# Mutations in a minibinder against cytidine deaminase

The N-terminal methionine of cytidine deaminase marks this site, offering backbone groups for hydrogen bonding at the very start of the chain. Two isoleucines follow it, and nearby, hydrophobic side chains mix with several glutamates.

Target sequence: MIIKLTELARSAHENSYSPYSRFRVGAALLAKSGRIYIGANFENSSFGAGSCAERVALGSALAAGEREFEAICVYADRTVTPCGICRQALSEFGDMAVICAGDDGGRREYMLSELLPAAFSDEALH

Starting binder, a helical protein of 77 residues: QSAKQRRLSRLLTLYLGDLKELLEELRNRDRERYRAFSPRTETMERIVRMAIRTGASAETLRRIEERIMAMIAEMMA

A model of the two together, with the target as the first chain:
């Protein structure tokens, strides 16, 4: 499932609406049902009106009736981890694998529970 | 079981799923390669299940992950 999630997240990130940051993010969320839900970030000139790719994917899954998840892949122009808001939003539905990949060829793998105890940045992981 | 072991165990299960899907695609596309990879896939599944069941070290789980990823790359070539 990781290959399929990564391909879907990469494809979704190409459709990002990020005219302000120019930083594209896509997500693919695997439900325990086996269904996959995608999202891409979208920005707004009022930053509070945008959303991250992970929450878009989560919203789609929840609208379809999903409540339990196995994994999420986050694919971006550069390999990044989910932000704190997205970590918190996903954590409402339990633990899951988090695969981070990017156009830079980077790959990082976590359980969501590993990311929640502290605010994560690239510096916090080193 | 450490956080690293839990992570690697979940990832191995997901990669095993990729391996099985690729094998099923070979069944329809290239029966000779399917027959070559089918017993290797079965062996890998037994290795993964045993490693998780016995609480194998993170180092052992990481090496199994490398083997699965190499096999996936070979099947996709």
């Amino acid at each position: 499932m990781i290959i399929k999630l990564t391909e879907l997240a990469r494809s979704a990130h190409e459709n990002s609406y990020s005219p302000y940051s120019r930083f594209r993010v896509g997500a693919a969320l695997l439900a325990k049902s086996g269904r996959i839900y995608i999202g891409a970030n979208f920005e707004n000139s009022s930053f509070g009106a945008g959303s991250c790719a992970e929450r878009v994917a989560l919203g789609s899954a929840l609208a379809a009736g999903e409540r339990e998840f196995e994994a999420i892949c986050v694919y971006a122009d550069r390999t990044v981890t989910p932000c704190g808001i997205c970590r918190q939003a996903l954590s409402e539905f339990g633990d899951m694998a988090v695969i981070c990949a990017g156009d830079d060829g980077g790959r990082r793998e976590y359980m969501l529970s590993e990311l929640l105890p502290a605010a994560f940045s690239d510096e916090a992981l080193h | 079981q450490s956080a690293k072991q839990r992570r690697l165990s979940r990832l191995l299960t997901l990669y095993l799923g990729d391996l099985k899907e690729l094998l099923e695609e070979l069944r329809n596309r290239d029966r000779e390669r399917y027959r070559a990879f089918s017993p290797r896939t079965e062996t890998m599944e037994r290795i993964v299940r045993m490693a998780i069941r016995t609480g194998a070290s993170a180092e052992t789980l990481r090496r199994i992950e490398e083997r699965i990823m190499a096999m996936i790359a070979e099947m996709m070539a």

All structures and outcomes here are computed predictions, and none has been tested experimentally.

The starting binder docks mainly through helix 1. Its R7 and R10 form salt bridges with target E114 and E70, its L11 and Y15 meet target E109, and its L14 and D18 hydrogen bond to the target's N-terminal backbone. Each step mutates the parent, meaning the best design so far, and mutated positions always belong to the binder.

## Step 1: R to E at position 7, E to D at position 21

Given these mutations, the binder is predicted to bind the target worse. The parent's R7 lies against target Y110 and M111 and pairs with E114, while its E21 only grazes target M1. The variant cannot be placed reliably. Repulsion from target E114 is plausible, but the two mutations are not separated. The parent stays.

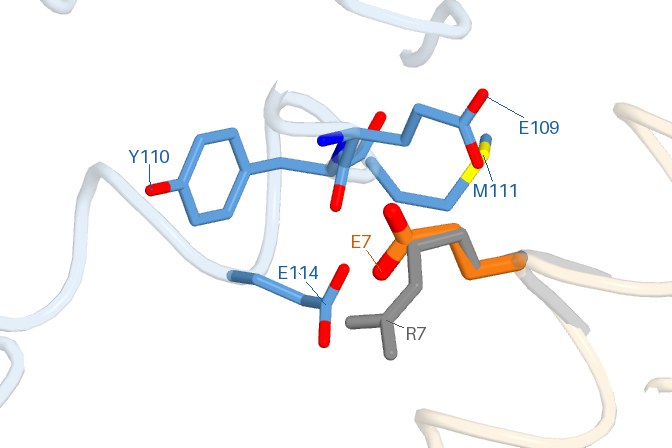
R to E at position 7, overlaid on the parent's pose near target Y110, M111 and E114, with the old side chain gray, the new one orange and target residues blue. Each close-up shows one of several predicted models, with close polar atoms joined by dashes; the discussion ignores those that don't recur across predictions.

## Step 2: Y to R at position 15

The variant with arginine here is expected to bind better. On helix 1, tyrosine hydrogen bonds to target R107 and E109. Arginine keeps the packing against target I2 and forms a salt bridge with E109, and binder L14 gains contact with target A71. Its long reach probably suits the carboxylate. This variant becomes the parent.

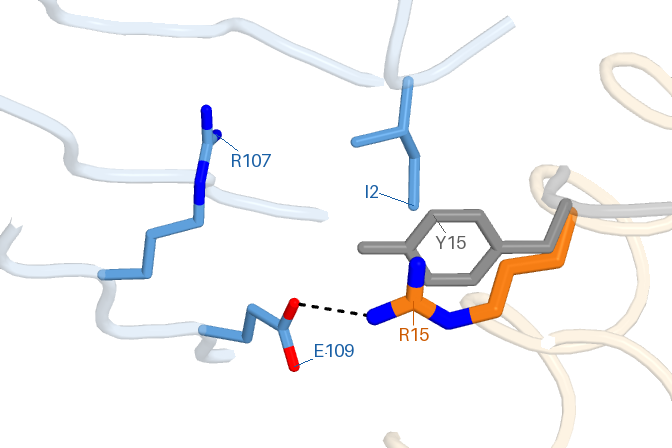
Y to R at position 15, with target I2, R107 and E109.

## Step 3: N to K at position 28, E to Y at position 65

The predicted effect of this pair is a stronger interaction. Binder E65, on helix 3, puts a negative charge near target E109, and tyrosine replaces that repulsion with a hydrogen bond. Position 28 has no lasting target contact in either form, so position 65 is the likelier cause, though it is not tested alone. Both mutations carry forward.

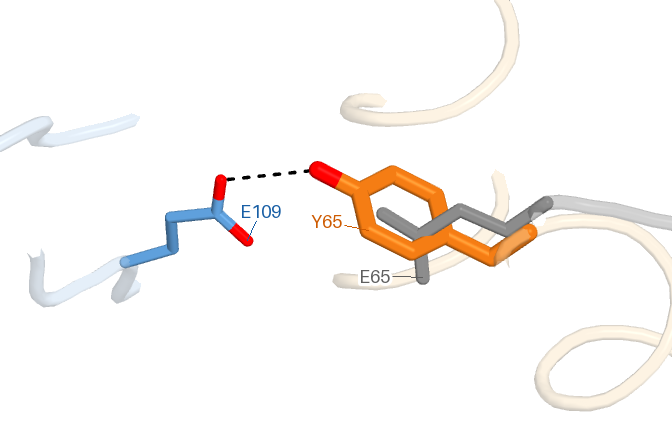
E to Y at position 65, with target E109.

## Step 4: A to V at position 3, E to D at position 21

With these mutations, the binder is predicted to bind better. Alanine scarcely reaches target E114, whereas the larger valine rests against it. At position 21, glutamate brushes target M1 and K4, and aspartate only M1. Fuller packing at the start of helix 1 may help, but either mutation could contribute. Both enter the parent.

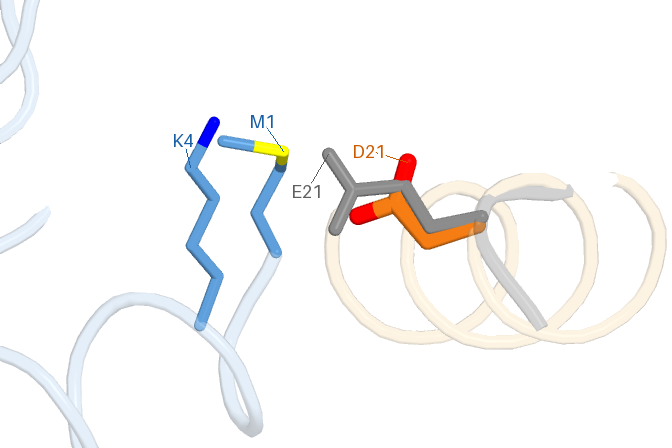
E to D at position 21, with target M1 and K4.

## Step 5: R to L at position 7, R to K at position 15

This variant is expected to bind far worse. Leucine still lies against target Y110 and M111, and lysine against I2, but the salt bridges to E114 and E109 disappear. Binder R10 and L14 also lose packing. New contacts from binder V3 and R6 apparently cannot compensate, and the parent is kept.

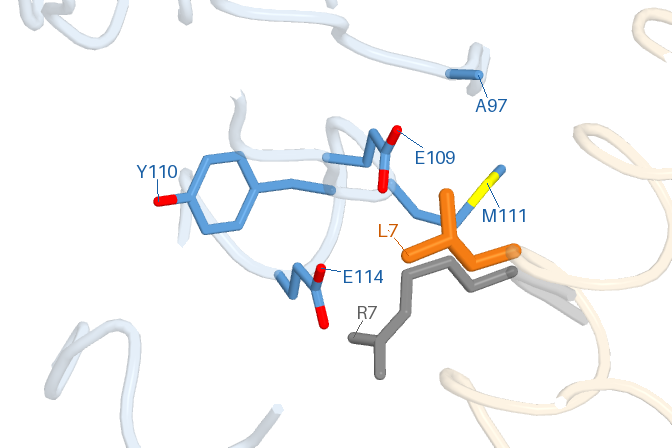
R to L at position 7, with target E109, Y110, M111 and E114.

## Step 6: R to Y at position 7, R to D at position 15

The computed effect is a much weaker interaction. Both arginines that pair with target E114 and E109 are removed, and no dependable pose emerges. Aspartate would bring negative charge toward E109, but without a pose this explanation remains an inference. Neither mutation is kept.

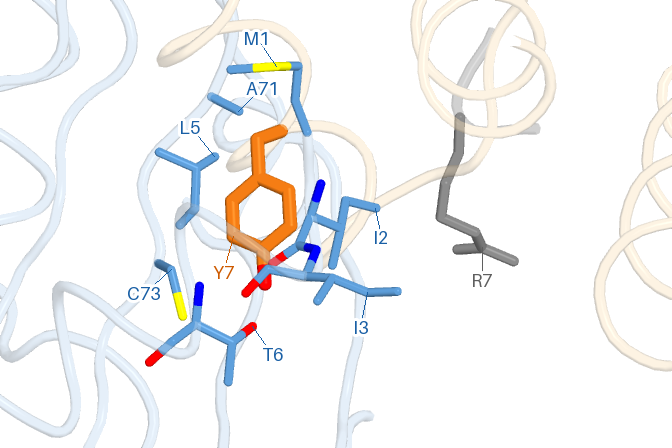
R to Y at position 7, overlaid on the parent's pose, with target M1, I2, I3 and A71 among the residues drawn.

## Step 7: R to K at position 15, D to E at position 18

If the binder receives this pair, it is predicted to bind far worse. The parent's D18 hydrogen bonds to the backbone of target M1, I2 and I3, and its R15 pairs with target E109. Both mutations preserve charge, yet the variant has no trustworthy placement, suggesting that side-chain geometry matters at one or both positions. The parent stands.

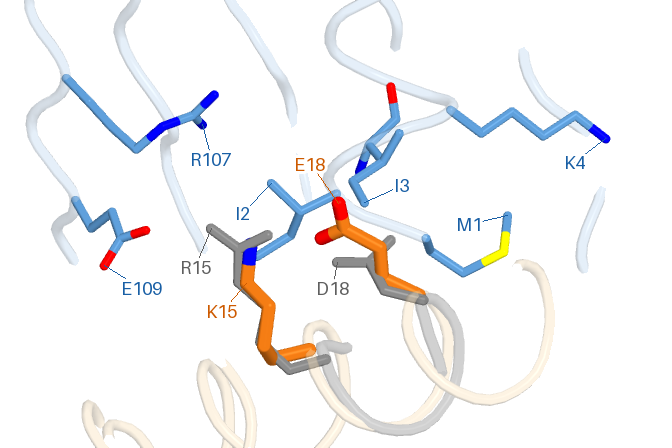
R to K at position 15 and D to E at position 18, overlaid on the parent's pose near target M1, I2, I3 and E109.

## Step 8: M to A at position 50, R to Q at position 62

This variant binds better, according to the prediction. Position 50 is on helix 2 and position 62 on helix 3, and neither touches the target consistently before or after mutation. The contacts do not explain the gain. Both mutations carry forward.

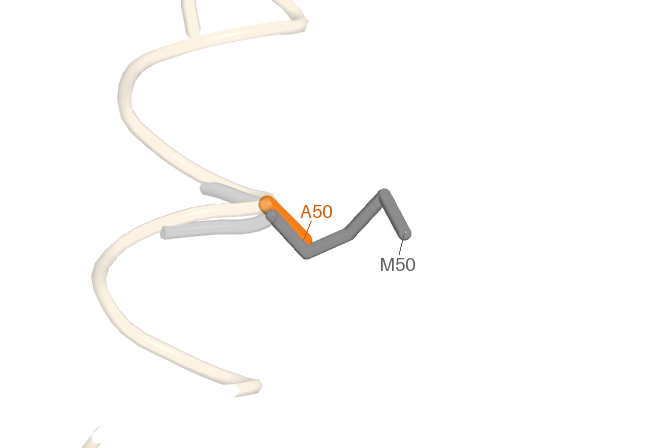
M to A at position 50, with no target residue close enough to draw.

## Step 9: R to F at position 10, D to N at position 21

Together these mutations weaken the modelled interaction. Binder R10 holds target E70 through both a salt bridge and a hydrogen bond to its backbone. Phenylalanine can make neither and retains only the packing on target M111. Position 21 grazes target M1 either way, so losing E70 is the likelier cause. The parent stays.

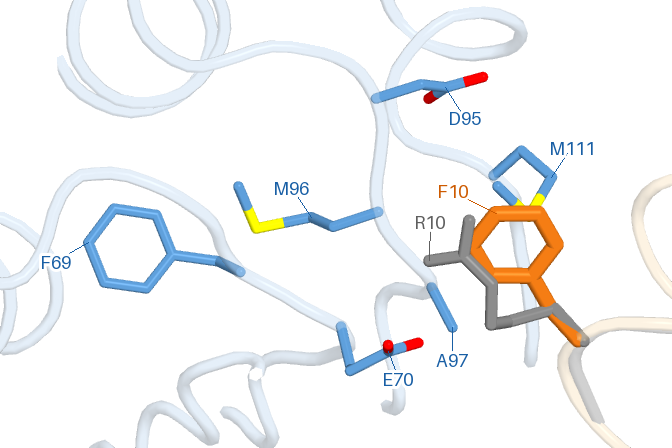
R to F at position 10, with target E70 and M111.

## Step 10: V to A at position 3, D to N at position 18

Given this pair, the binder is expected to bind far worse. It loses the valine that rests on target E114 and the charge facing the target's N-terminus, and its pose becomes uncertain. A carboxylate generally suits the free backbone amides at the start of a helix better than asparagine does, though that effect is not isolated here. Both mutations are dropped.

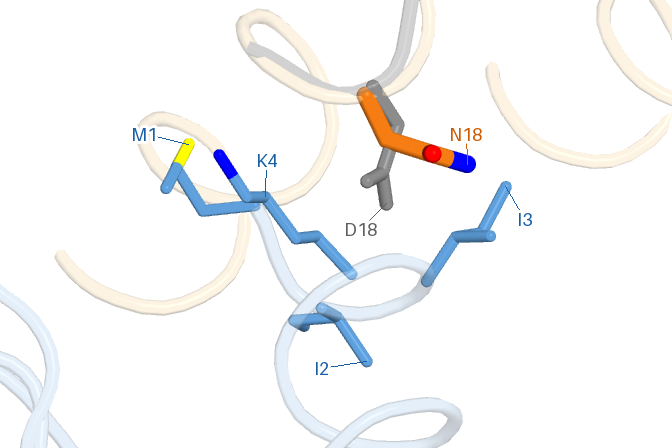
D to N at position 18, overlaid on the parent's pose near target M1, I2, I3 and K4.

## Step 11: R to H at position 7, R to I at position 10

The resulting variant is predicted to bind far worse. Both new side chains still touch target M111, and histidine also Y110, but the polar links to E114 and E70 are gone. Binder V3 and L14 lose packing on target E114 and A71, respectively. Covering M111 seems insufficient, and the parent is retained.

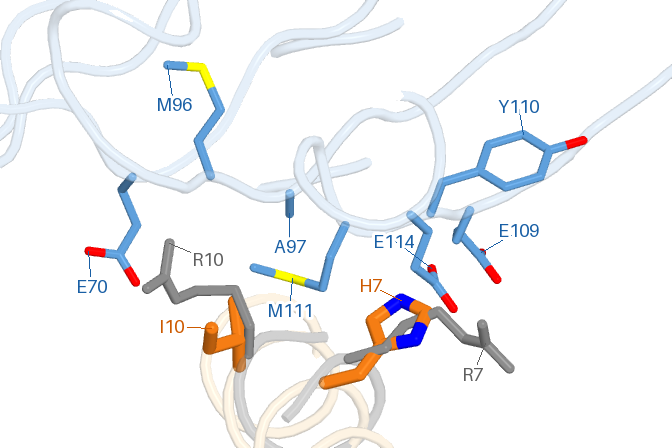
R to H at position 7 and R to I at position 10, with target E70, Y110, M111 and E114.

## Step 12: R to L at position 6, R to M at position 7

The predicted result is a greatly weakened interaction. Leucine settles against target M111, which binder R6 only brushes. Methionine preserves contact with target Y110 and M111 but not E114, and binder L14 leaves target A71. The added hydrophobic contact appears not to repay the lost salt bridge. The parent is unchanged.

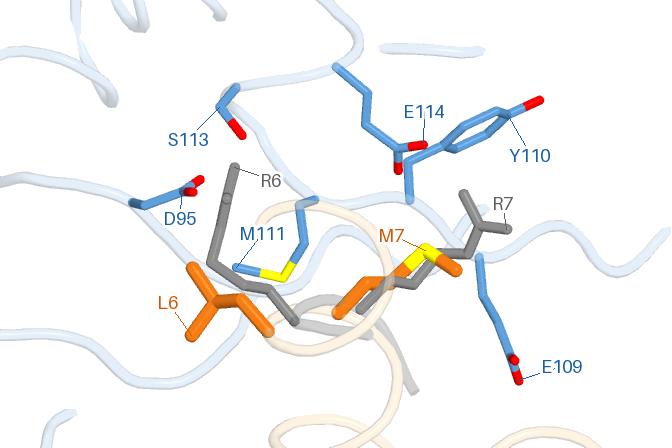
R to L at position 6 and R to M at position 7, with target Y110, M111 and E114.

## Step 13: R to M at position 15

With methionine at position 15, the binder is predicted to bind worse. Packing on target I2 survives, but the salt bridge to E109 does not, which probably accounts for the decline. Binder L14 shifts its packing from target A71 to M1, and binder Y65 gains packing on E109. Arginine stays.

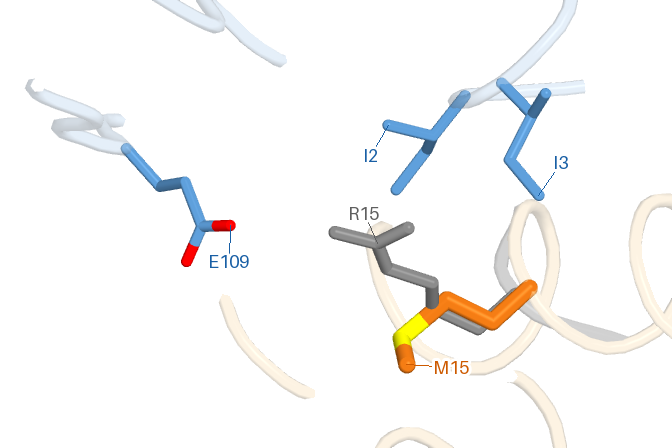
R to M at position 15, with target I2, I3 and E109.

## Step 14: R to K at position 10, R to E at position 15

This variant is expected to bind far worse. Lysine keeps the salt bridge to target E70 but loses the hydrogen bond to its backbone. Glutamate pairs with target R107 instead of E109, binder Y65 gains a hydrogen bond to R107, and binder L14 loses target A71. Salt bridges here do not appear interchangeable. Neither mutation is kept.

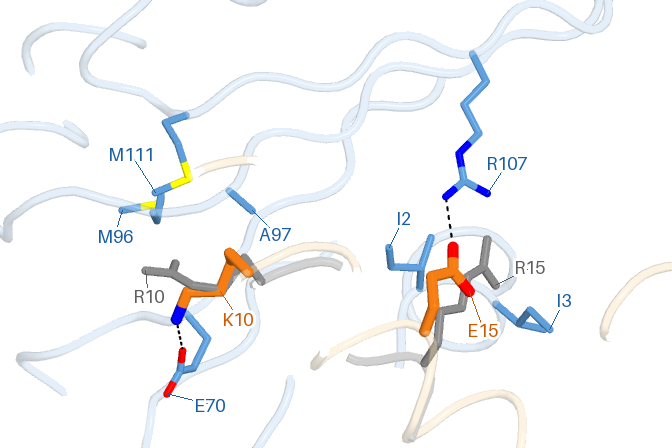
R to K at position 10 and R to E at position 15, with target I2, E70, R107 and M111.

## Step 15: R to N at position 10

This single mutation sharply weakens the computed interaction. Asparagine touches target M111 but makes neither of arginine's bonds to E70, probably because it is short and uncharged. Binder R7 also loses its contact with M111, so the effect extends along the helix. The parent stands.

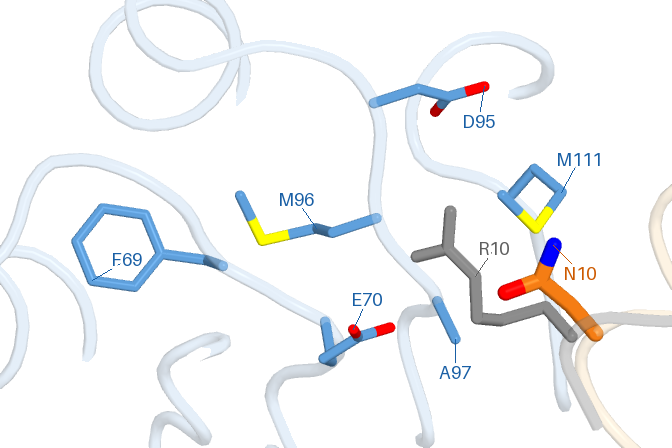
R to N at position 10, with target E70 and M111.

## Step 16: L to W at position 22, Y to H at position 65

If given these mutations, the binder is predicted to bind far worse. Position 22 only skims target I3 with either side chain. The shorter histidine loses tyrosine's hydrogen bond to target E109 and finds no stable replacement. That loss may matter, although the bulky tryptophan could also contribute. Both are discarded.

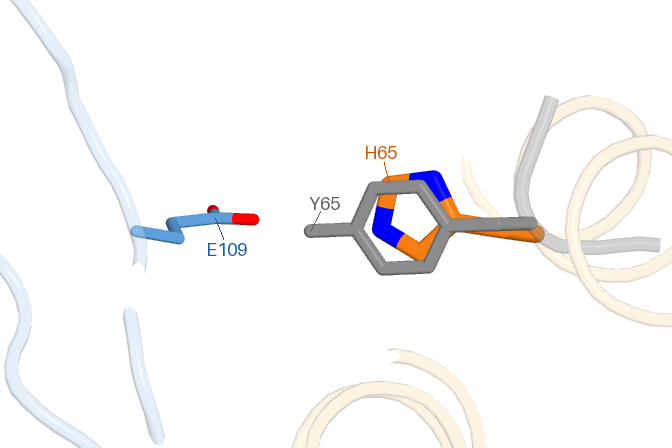
Y to H at position 65, with target E109.

## Step 17: R to Y at position 15, R to N at position 49

The variant is expected to bind about as well as the parent. Tyrosine trades the salt bridge for hydrogen bonds to target R107 and E109. Binder Y65 gains packing on E109, binder L14 loses target A71, and position 49, on helix 2, has no persistent contact. Arginine's advantage in step 2 may therefore depend on the surrounding sequence. The parent is kept.

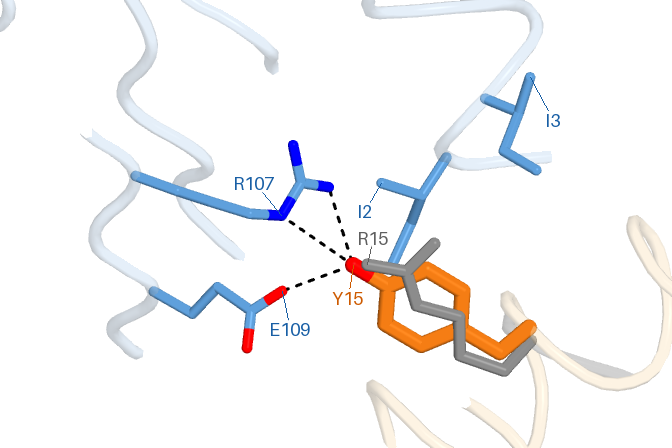
R to Y at position 15, with target I2, R107 and E109.

## Step 18: R to K at position 15

On its own, this mutation greatly weakens the predicted interaction. Lysine stays against target I2 but fails to pair with E109, and its charge sits near target R107. That repulsion may explain why it fares worse than neutral methionine. Arginine remains in the parent.

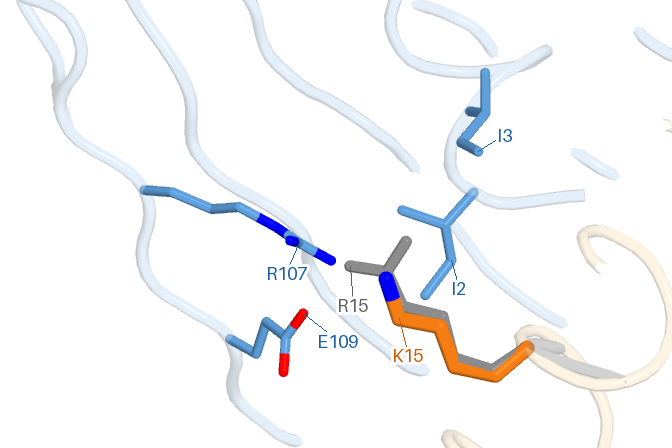
R to K at position 15, with target I2, R107 and E109.

## Step 19: R to T at position 6, R to Q at position 10

With this pair, the binder is predicted to bind worse. Threonine gains packing on target M111. Glutamine keeps M111 and hydrogen bonds to both the backbone and side chain of target E70, but offers no salt bridge. Those bonds may explain a milder loss than with asparagine, though position 6 also differs. The parent stays.

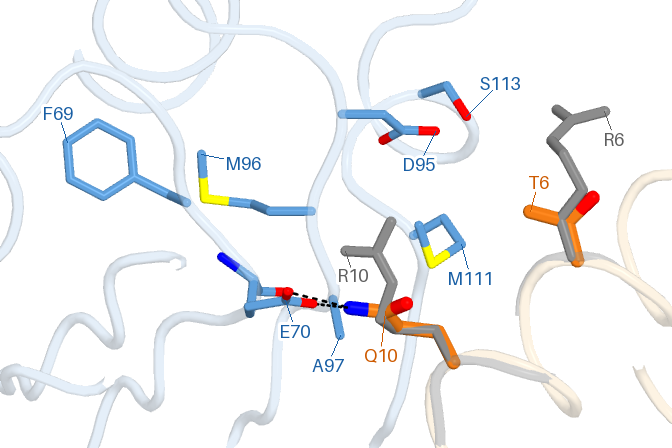
R to T at position 6 and R to Q at position 10, with target E70, M111 and S113.

## The final design

The best design is the parent formed in step 8, and it is predicted to bind far better than the start. Its new residues are V3, R15, D21, K28, A50, Q62 and Y65, and its interface is modelled with confidence.

Final sequence: QSVKQRRLSRLLTLRLGDLKDLLEELRKRDRERYRAFSPRTETMERIVRAAIRTGASAETLQRIYERIMAMIAEMMA

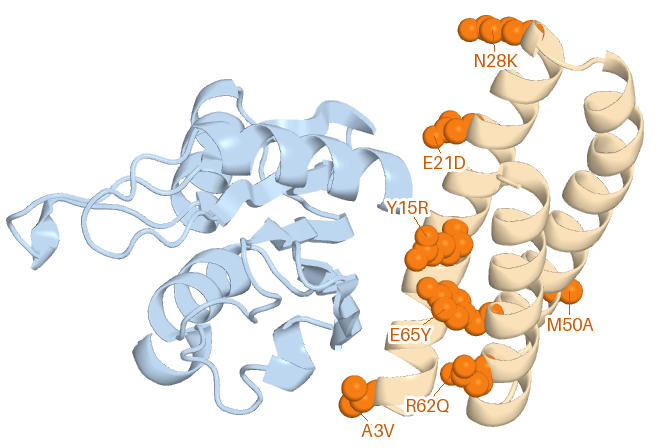
The final complex, with the target pale blue, the binder pale orange and side chains that differ from the start as orange spheres.

## What the target wants from a binder

The predictions favor a helix whose long side chains cover hydrophobic surface and also reach the target's glutamates. Binder R7 spans target Y110, M111 and E114, although its replacements all come with a second mutation. Binder R10 joins target M111 to both the side chain and backbone of E70. Position 15 does best with a residue that lies on target I2 and bonds to E109, either arginine or, in the later background, tyrosine.

At the target's N-terminus, the predictions favor keeping binder D18 and L14, on evidence from paired mutations for the former and contacts alone for the latter. Binder V3, L11 and Y65 add supporting contacts with target E114 and E109.

The modelled results argue against trading the salt bridges for hydrophobic packing alone, or placing like charges near target E109 or R107. Even mutations that preserve charge warrant caution, most clearly lysine at position 15.